# Side-chain swaps in a minibinder against a pentatricopeptide repeat protein

The target is a pentatricopeptide repeat-containing protein from Mesangiospermae.

Target sequence: MLSKGQGNTMRTYELLVCALEKDNRAEEAHRIWQKKIAHDLHSVPWRFCHLMLATYYRNNRLDRLVKLFKELEACGRKLPSKDIIWKVEDAYEMLGLPEEKKALLDKYKDLYNKPSRNDRKKGSKFKKAEMNKTAG

Starting minibinder sequence: SNGGLGAEGEEEEELLAERELEREKRRLKRMFDNPRLRRLVRARIERSLRAIENDAPESDIEQAYRDMMAAAN

Predicted starting complex, target first:
Amino acid sequence: MLSKGQGNTMRTYELLVCALEKDNRAEEAHRIWQKKIAHDLHSVPWRFCHLMLATYYRNNRLDRLVKLFKELEACGRKLPSKDIIWKVEDAYEMLGLPEEKKALLDKYKDLYNKPSRNDRKKGSKFKKAEMNKTAG
Amino acid sequence: SNGGLGAEGEEEEELLAERELEREKRRLKRMFDNPRLRRLVRARIERSLRAIENDAPESDIEQAYRDMMAAAN
């Protein structure tokens, strides 16, 4: 209904989210997402959705990552990339959600079985301290 | 509904827009590496956040961002 001009505004929000994360203000990036973007996910550029999932992952907000992923699945727009499936799988594992992890892998087994390796991420060092904590 | 006319031209335009966005993300990273530019970016981020919090029109939000990027020059 009100779709005009969304491209420029969404570009602006995407860059602002990037700037906020660079400034170590991921919580403020999350608030913008919730206030301006999340209510109309079907209109959001796919690359922005992927950025937000990656932002949650990099900032150890795995609860938000899986919530957003489920909302995107409900939209039914596109198949997620293998990189996104890996992040969601890891999130379910770390959150102690084995049934959700199994359902994910079963649902996306064709994507999982045919690897498209664009994985250049190397930021696993800082997650070691977080993985040693039991759930608070 | 714009997908049916000039499919090759629209596909190329979309690729150019994605390249431009990635270029702007790299510029933003460089601005944060420079302490003087970082201060300017932070000040303009606050202006954009205030516009969003006040439910300003989308054109005002876009202008606040453009002012942020222009301050680096």
């Amino acid at each position: 209904m009100l779709s005009k001009g969304q491209g420029n505004t969404m570009r602006t929000y995407e860059l602002l989210v990037c700037a906020l994360e660079k400034d170590n203000r991921a919580e403020e990036a999350h608030r913008i997402w919730q206030k301006k973007i999340a209510h109309d996910l079907h209109s959001v550029p796919w690359r922005f959705c992927h950025l937000m999932l990656a932002t949650y992952y990099r900032n150890n907000r795995l609860d938000r990552l899986v919530k957003l992923f489920k909302e995107l699945e409900a939209c039914g727009r596109k198949l997620p990339s293998k990189d996104i499936i890996w992040k969601v799988e890891d999130a379910y594992e770390m959150l102690g959600l084995p049934e959700e992890k199994k359902a994910l892998l079963d649902k996306y087994k064709d994507l999982y079985n045919k690897p498209s390796r664009n994985d250049r991420k190397k930021g696993s060092k800082f997650k070691k301290a977080e993985m040693n904590k039991t759930a608070g | 509904s714009n997908g049916g006319l000039g499919a090759e031209g629209e596909e190329e335009e979309e690729l150019l827009a994605e390249r431009e966005l990635e270029r702007e993300k790299r510029r933003l990273k460089r601005m944060f590496d420079n302490p003087r530019l970082r201060r300017l970016v932070r000040a303009r981020i606050e202006r954009s956040l205030r516009a969003i919090e006040n439910d300003a029109p989308e054109s005002d939000i876009e202008q606040a961002y453009r002012d942020m990027m222009a301050a680096a020059n």

All structures and outcomes described here are computed predictions, not experimental measurements.

## Trial 1: M69F

M69F, in the binder's third helix, leaves predicted affinity about the same. Neither methionine nor phenylalanine keeps a lasting hold on the target here, so the ring seems to add nothing. Elsewhere, binder Glu24 loses its salt bridge to target Arg11, and binder Glu58 its hydrogen bond to target Thr9. The starting design remains the parent sequence.

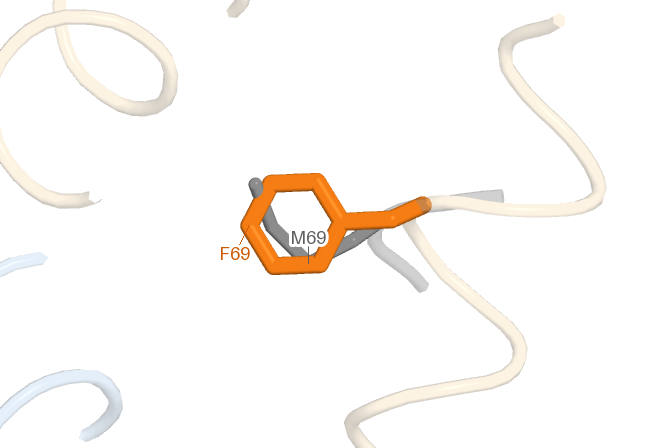
M69F, with no target residue near enough to draw; close-ups show the old side chain in gray, the new one in orange and target residues in blue. Here and below, any dashes link polar atoms that lie close in one sampled model; the text goes by what most predictions agree on, which may be fewer bonds.

## Trial 2: E20D/K25L/F32Y

The first-helix swaps E20D/K25L/F32Y are predicted to weaken binding and are dropped. Binder Leu25 still meets target Cys18 but gives up the lysine's packing and salt bridge with target Glu14. Binder Phe32 lies across target Ala19, Lys22 and Asp23, whereas tyrosine retains only Asp23. Binder residue 20 grazes target Arg11 either way. The lost charge pair, the reduced ring contact or both could be responsible.

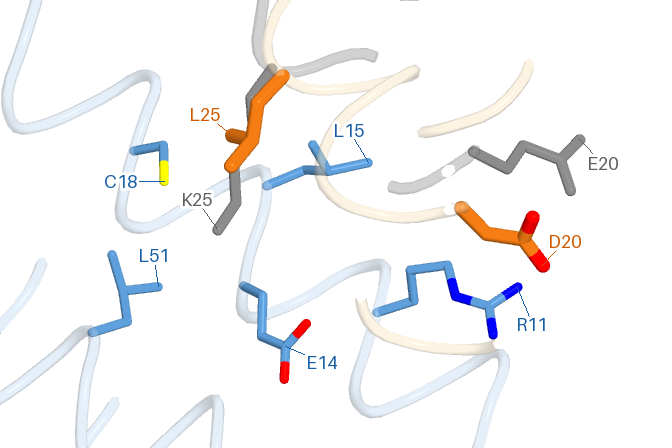
K25L and E20D with target Arg11, Glu14, Leu15, Cys18 and Leu51.

## Trial 3: L21I/E24W/E62D

L21I/E24W/E62D comes out level in the prediction, so the parent sequence stands. In the binder's first helix, Ile21 keeps target Leu15 and trades target Arg47 for Glu14, while Trp24 stays against Leu15 without the salt bridge to target Arg11. In the third helix, the shorter Asp62 loses the glutamate's hydrogen bonding to target Thr9. Binder Lys25 also releases target Glu14. The contacts do not explain why these losses cost so little.

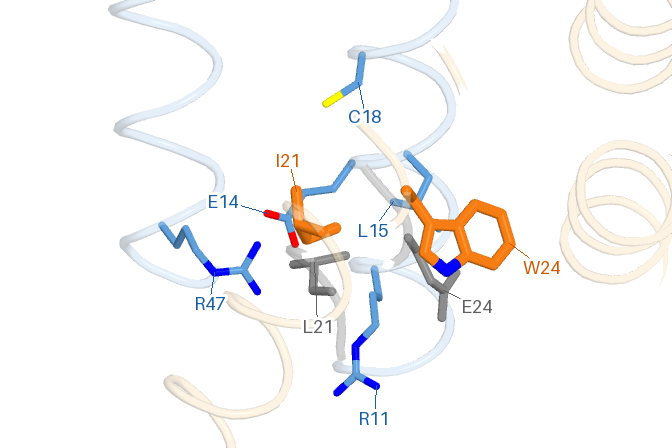
L21I and E24W with target Arg11, Glu14, Leu15, Cys18 and Arg47.

## Trial 4: E20Q

With E20Q, in the first helix, predicted binding is essentially unchanged, and the swap is not kept. Both side chains only brush target Arg11, which suggests that the binder's negative charge does little at this position.

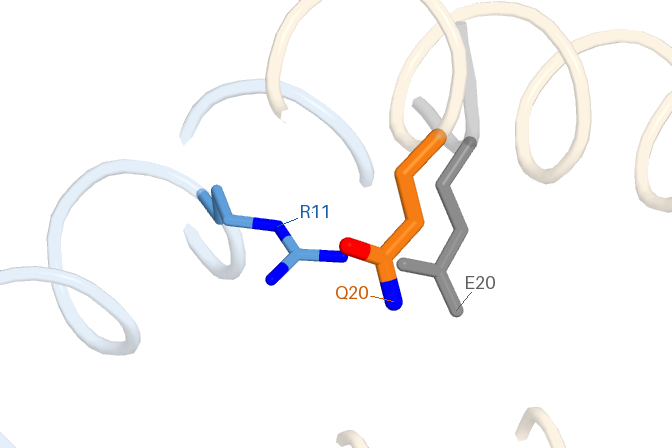
E20Q beside target Arg11.

## Trial 5: Y65M

Y65M, in the third helix, is predicted to strengthen binding and gives the new parent sequence. Binder Tyr65 rests on target Thr12 and Leu15; methionine keeps both and also reaches Leu16. A flexible, nonpolar chain probably fits these leucines better than a rigid ring does. Binder Glu58 also moves from target Thr9 to Tyr13 and a salt bridge with Lys36. Target Lys35 gains contact with binder Ile52 and loses a backbone hydrogen bond with binder Glu53.

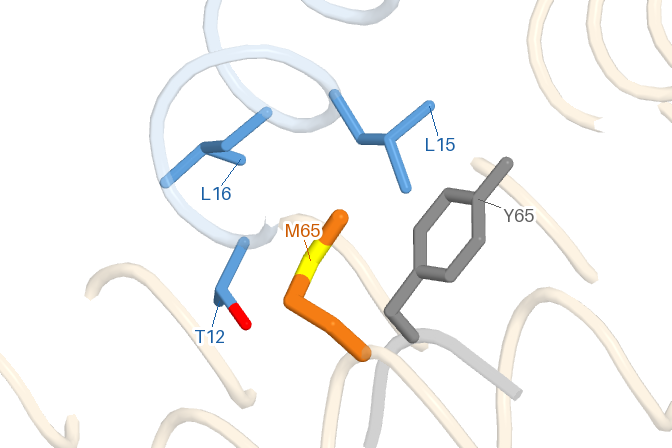
Y65M with target Thr12, Leu15 and Leu16.

## Trial 6: L49E

L49E, in the second helix, makes a poorer predicted binder and is discarded. Binder Leu49 nestles against target Leu20 and Ile32. Glutamate leaves that hydrophobic patch and pairs with target Arg25, but also lies against the negatively charged target Glu28. The new salt bridge apparently cannot make up for the lost packing and likely repulsion.

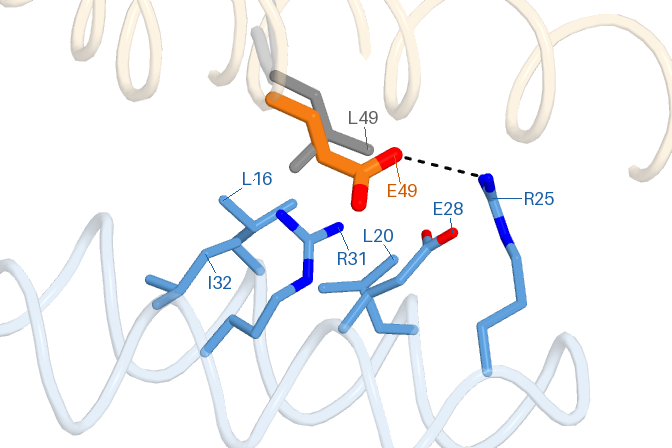
L49E among target Leu16, Leu20, Arg25, Glu28, Arg31 and Ile32.

## Trial 7: N2Y

Predicted affinity holds steady with N2Y, and the parent sequence is retained. The position is in the binder's N-terminal loop, where neither side chain engages the target. The salt bridge from binder Glu24 to target Arg11 again disappears without evident cost.

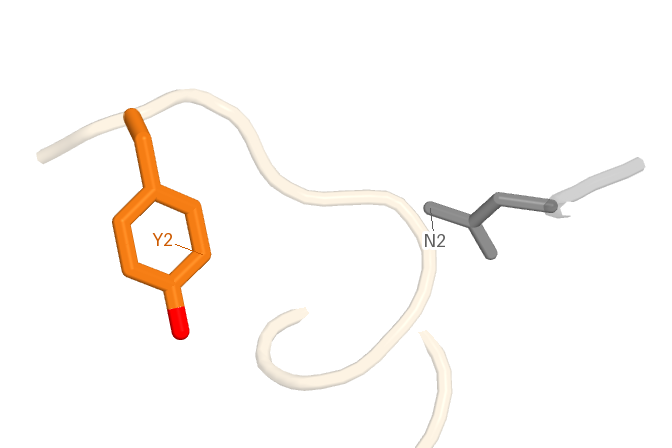
N2Y, with the old binder overlaid on the new pose and no target residue within drawing range.

## Trial 8: I61L

I61L, in the third helix, neither improves nor worsens the modelled interface appreciably and is not adopted. Leucine keeps the isoleucine's contact with target Tyr13 and adds Thr12. Target Lys36 switches its salt bridge from binder Glu58 to binder Asp55, which looks like an even exchange.

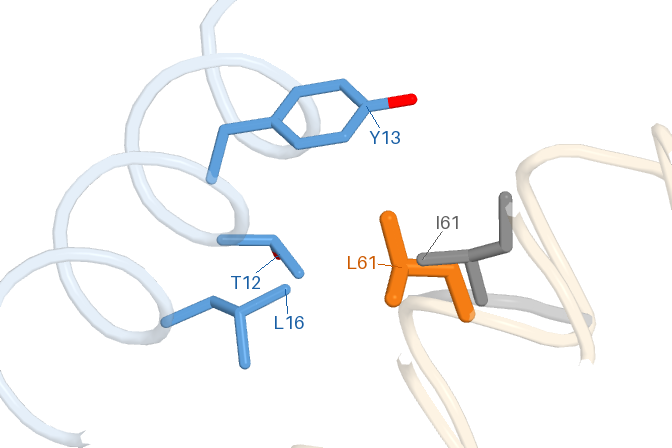
I61L with target Thr12, Tyr13 and Leu16.

## Trial 9: N2I/R42Y/E46Y

With N2I/R42Y/E46Y, predicted affinity is far lower, and the set is dropped. In the parent's second helix, Arg42 and Glu46 form salt bridges with target Asp23 and Arg25, respectively. Binder Tyr42 still touches Asp23 but offers a hydrogen bond in place of the charge pair, and binder Tyr46 finds no stable partner. Binder residue 2 stays off the interface. The binder shifts on the target, its Glu53 now pairing with target Arg31. Losing the complementary charges is the likely cause, though no swap is tested alone.

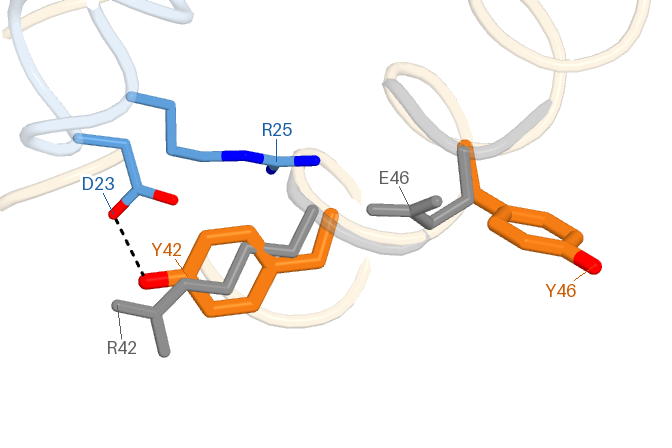
R42Y and E46Y with target Asp23 and Arg25.

## Trial 10: S1V/G3D/E53Q

S1V/G3D/E53Q ties with the parent sequence in the prediction and is not carried forward. Binder positions 1 and 3, in the terminal loop, make no persistent contact before or after. Position 53, in the second helix, only skims target Lys35 as either glutamate or glutamine.

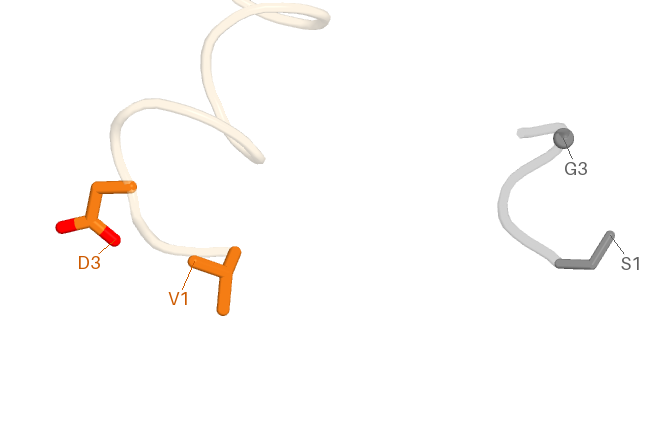
S1V and G3D, with the old binder overlaid on the new pose and no target residue near enough to show.

## Trial 11: K29L

K29L, in the first helix, has little effect on predicted binding and is set aside. Leucine leans on target Lys22 as the binder's lysine does, so this contact seems not to depend on charge. Binder Glu18 gains a salt bridge to target Arg47, and binder Leu28 reaches target Leu15, with no clear benefit.

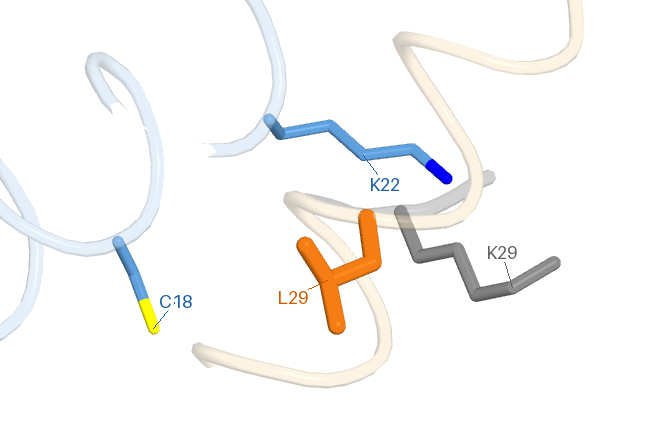
K29L with target Cys18 and Lys22.

## Trial 12: L21K

After L21K, also in the first helix, predicted affinity is much the same, and the parent sequence stays. Binder Leu21 touches target Arg11, Glu14, Leu15 and Arg47, and lysine holds none of them. Binder Lys25 also leaves target Cys18, while binder Met69 picks up target Leu15. Either that gain compensates, or position 21 matters less than its contacts suggest.

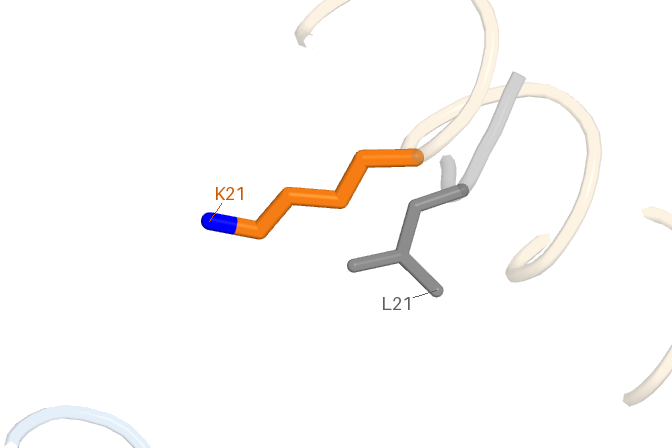
L21K, with the old binder superposed on the new pose and no target residue close enough to draw.

## Trial 13: I61V

I61V, in the third helix, comes out ahead in the prediction and joins Y65M in the parent sequence. Valine preserves the contact with target Tyr13 using a smaller side chain. Elsewhere, binder Leu21 loses target Leu15, and binder Glu24 its salt bridge to target Arg11. Less bulk may let the helix settle more comfortably, but the contacts themselves do not account for the gain.

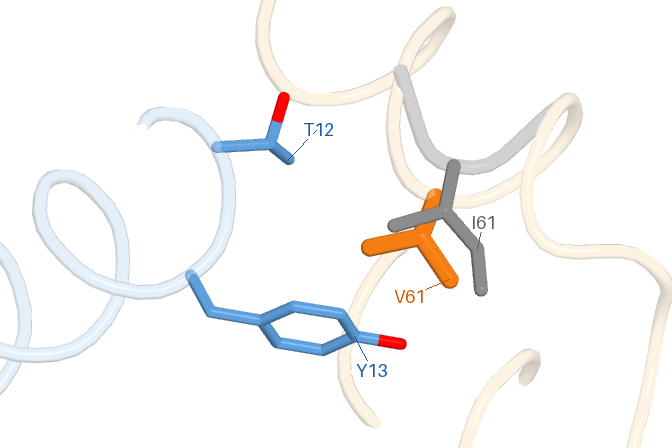
I61V with target Thr12 and Tyr13.

## Trial 14: N2Y

N2Y, tried on the new parent sequence, again makes no real difference to predicted binding and is not kept. The terminal-loop residue remains free of the target, and a lost contact between binder Ala17 and target Arg47 has no apparent consequence.

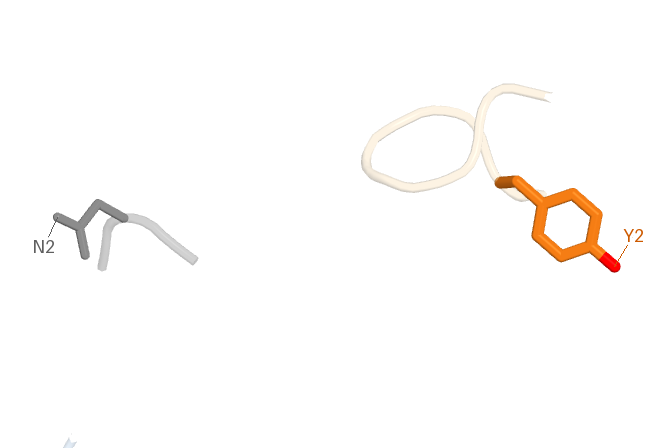
N2Y, with the old binder laid over the new pose and no target residue in drawing range.

## Trial 15: N2Y/L28I/E53D

The modelled interface improves with N2Y/L28I/E53D, and all three swaps enter the parent sequence. In the first helix, binder Ile28 keeps target Ala19 and gives up the leucine's contact with Cys18. In the second, binder Asp53 forms a salt bridge with target Arg31, where glutamate only grazes target Lys35. Binder Tyr2 still has no partner and is neutral on its own, so it is probably a passenger. The new charge pair is a plausible cause, but its effect cannot be separated from that of L28I.

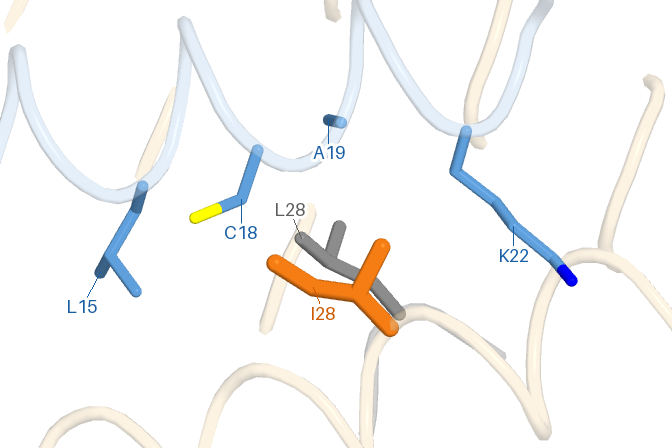
L28I with target Leu15, Cys18, Ala19 and Lys22.

## Trial 16: E20D/E46I/D53T

E20D/E46I/D53T falls far behind in the prediction and is discarded. In the binder's second helix, Ile46 and Thr53 cannot keep the salt bridges to target Arg25 and Arg31. In the first, Asp20 loses a backbone hydrogen bond with target Arg11. The binder repositions, gaining a salt bridge from its Glu18 to target Arg47 but losing one from its Glu14 to target Lys78. As in trial 9, a large drop accompanies the removal of binder Glu46, which implicates that residue without isolating it.

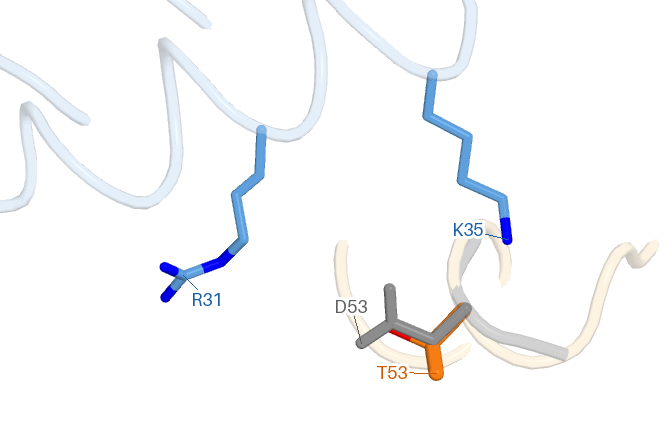
D53T with target Arg31 and Lys35.

## Trial 17: M69N

Predicted affinity is lower with M69N, in the third helix, so methionine stays. In this parent sequence, unlike the starting design, binder Met69 rests on target Leu15, and the short, polar asparagine loses that contact. Binder Val61 also leaves target Tyr13, and the salt bridges from binder Glu14 and Asp53 to target Lys78 and Arg31 break. A nonpolar side chain here may help seat the binder as a whole.

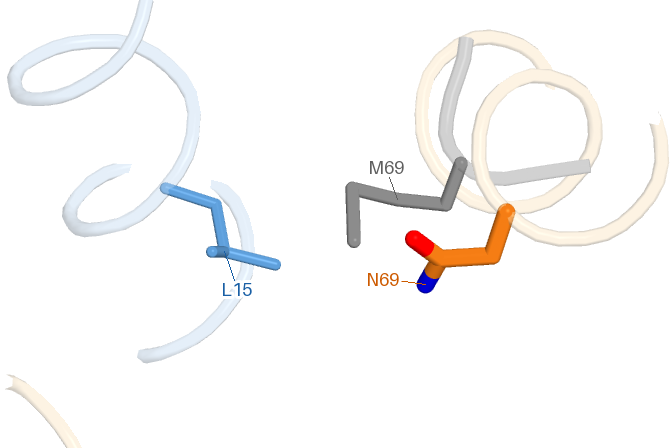
M69N beside target Leu15.

## Trial 18: E62M

With E62M, in the third helix, the modelled interface deteriorates, and the swap is dropped. Binder Glu62 lies against target Asn8 and Thr12 and hydrogen-bonds to Thr9. Methionine touches both threonines but loses the hydrogen bond. That may not be the whole story, since Asp62 loses it too in the neutral combination of trial 3. Wider changes could contribute: binder Met68 leaves target Ala19 and binder Glu14 leaves target Lys78, although binder Leu21 and Lys25 gain packing.

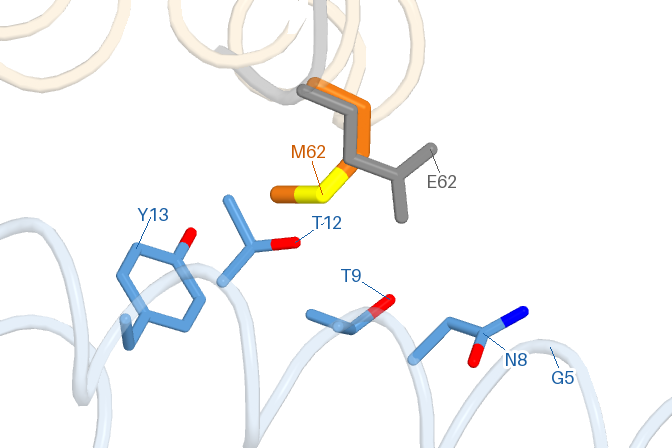
E62M with target Gly5, Asn8, Thr9, Thr12 and Tyr13.

## Trial 19: E18W

E18W, in the first helix, is about as good a predicted binder as the parent sequence and is not adopted. Binder Glu18 has only a glancing contact with target Arg47, while tryptophan lies against target His50. The added aromatic contact seems to bring little in this region.

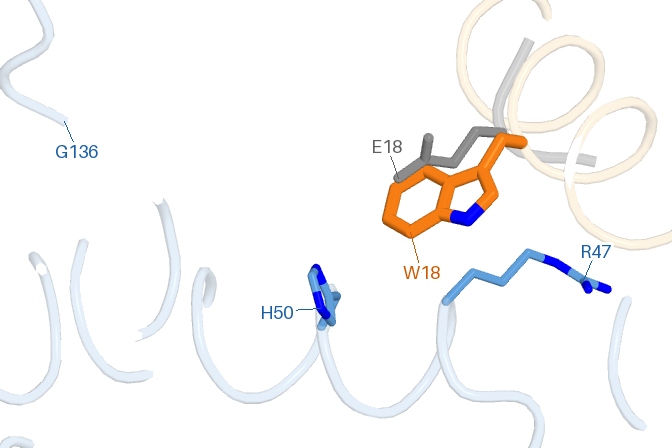
E18W with target Arg47, His50 and Gly136.

## The final design: N2Y/L28I/E53D/I61V/Y65M

The best design is the one from trial 15. It is a far better predicted binder than the starting sequence, and its interface is modelled with confidence.

Final sequence: SYGGLGAEGEEEEELLAERELEREKRRIKRMFDNPRLRRLVRARIERSLRAIDNDAPESDVEQAMRDMMAAAN

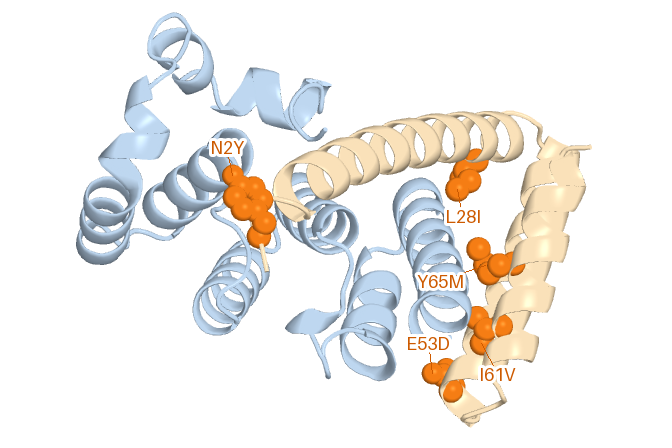
The whole final complex, with the target in pale blue, the binder in pale orange and side chains that differ from the start as orange spheres.

## What this target wants from a binder

The predictions favor nonpolar side chains over the target's helical surface at Tyr13, Leu15, Leu16, Ala19, Leu20 and Ile32. Single swaps support a flexible methionine at binder position 65, a small valine at 61, leucine over glutamate at 49, and methionine over asparagine at 69. Binder Ile28, Phe32, Ile45, Ile52 and Met68 extend this face, although none is tested alone.

Around that patch, the predictions favor complementary charges: binder Arg42 opposite target Asp23, and binder Glu46 and Asp53 opposite target Arg25 and Arg31. That evidence comes from combined swaps, as does the case for keeping binder Lys25 and Phe32. Near target Asn8 and Thr9, binder position 62 does better with glutamate than with methionine.

The changes to avoid are putting polar or charged residues into the nonpolar face and stripping the second helix of its salt bridges, which accompanies the largest predicted losses. The swaps tried in the binder's N-terminal loop and at its positions 18, 20, 21 and 29 show no predicted benefit of their own.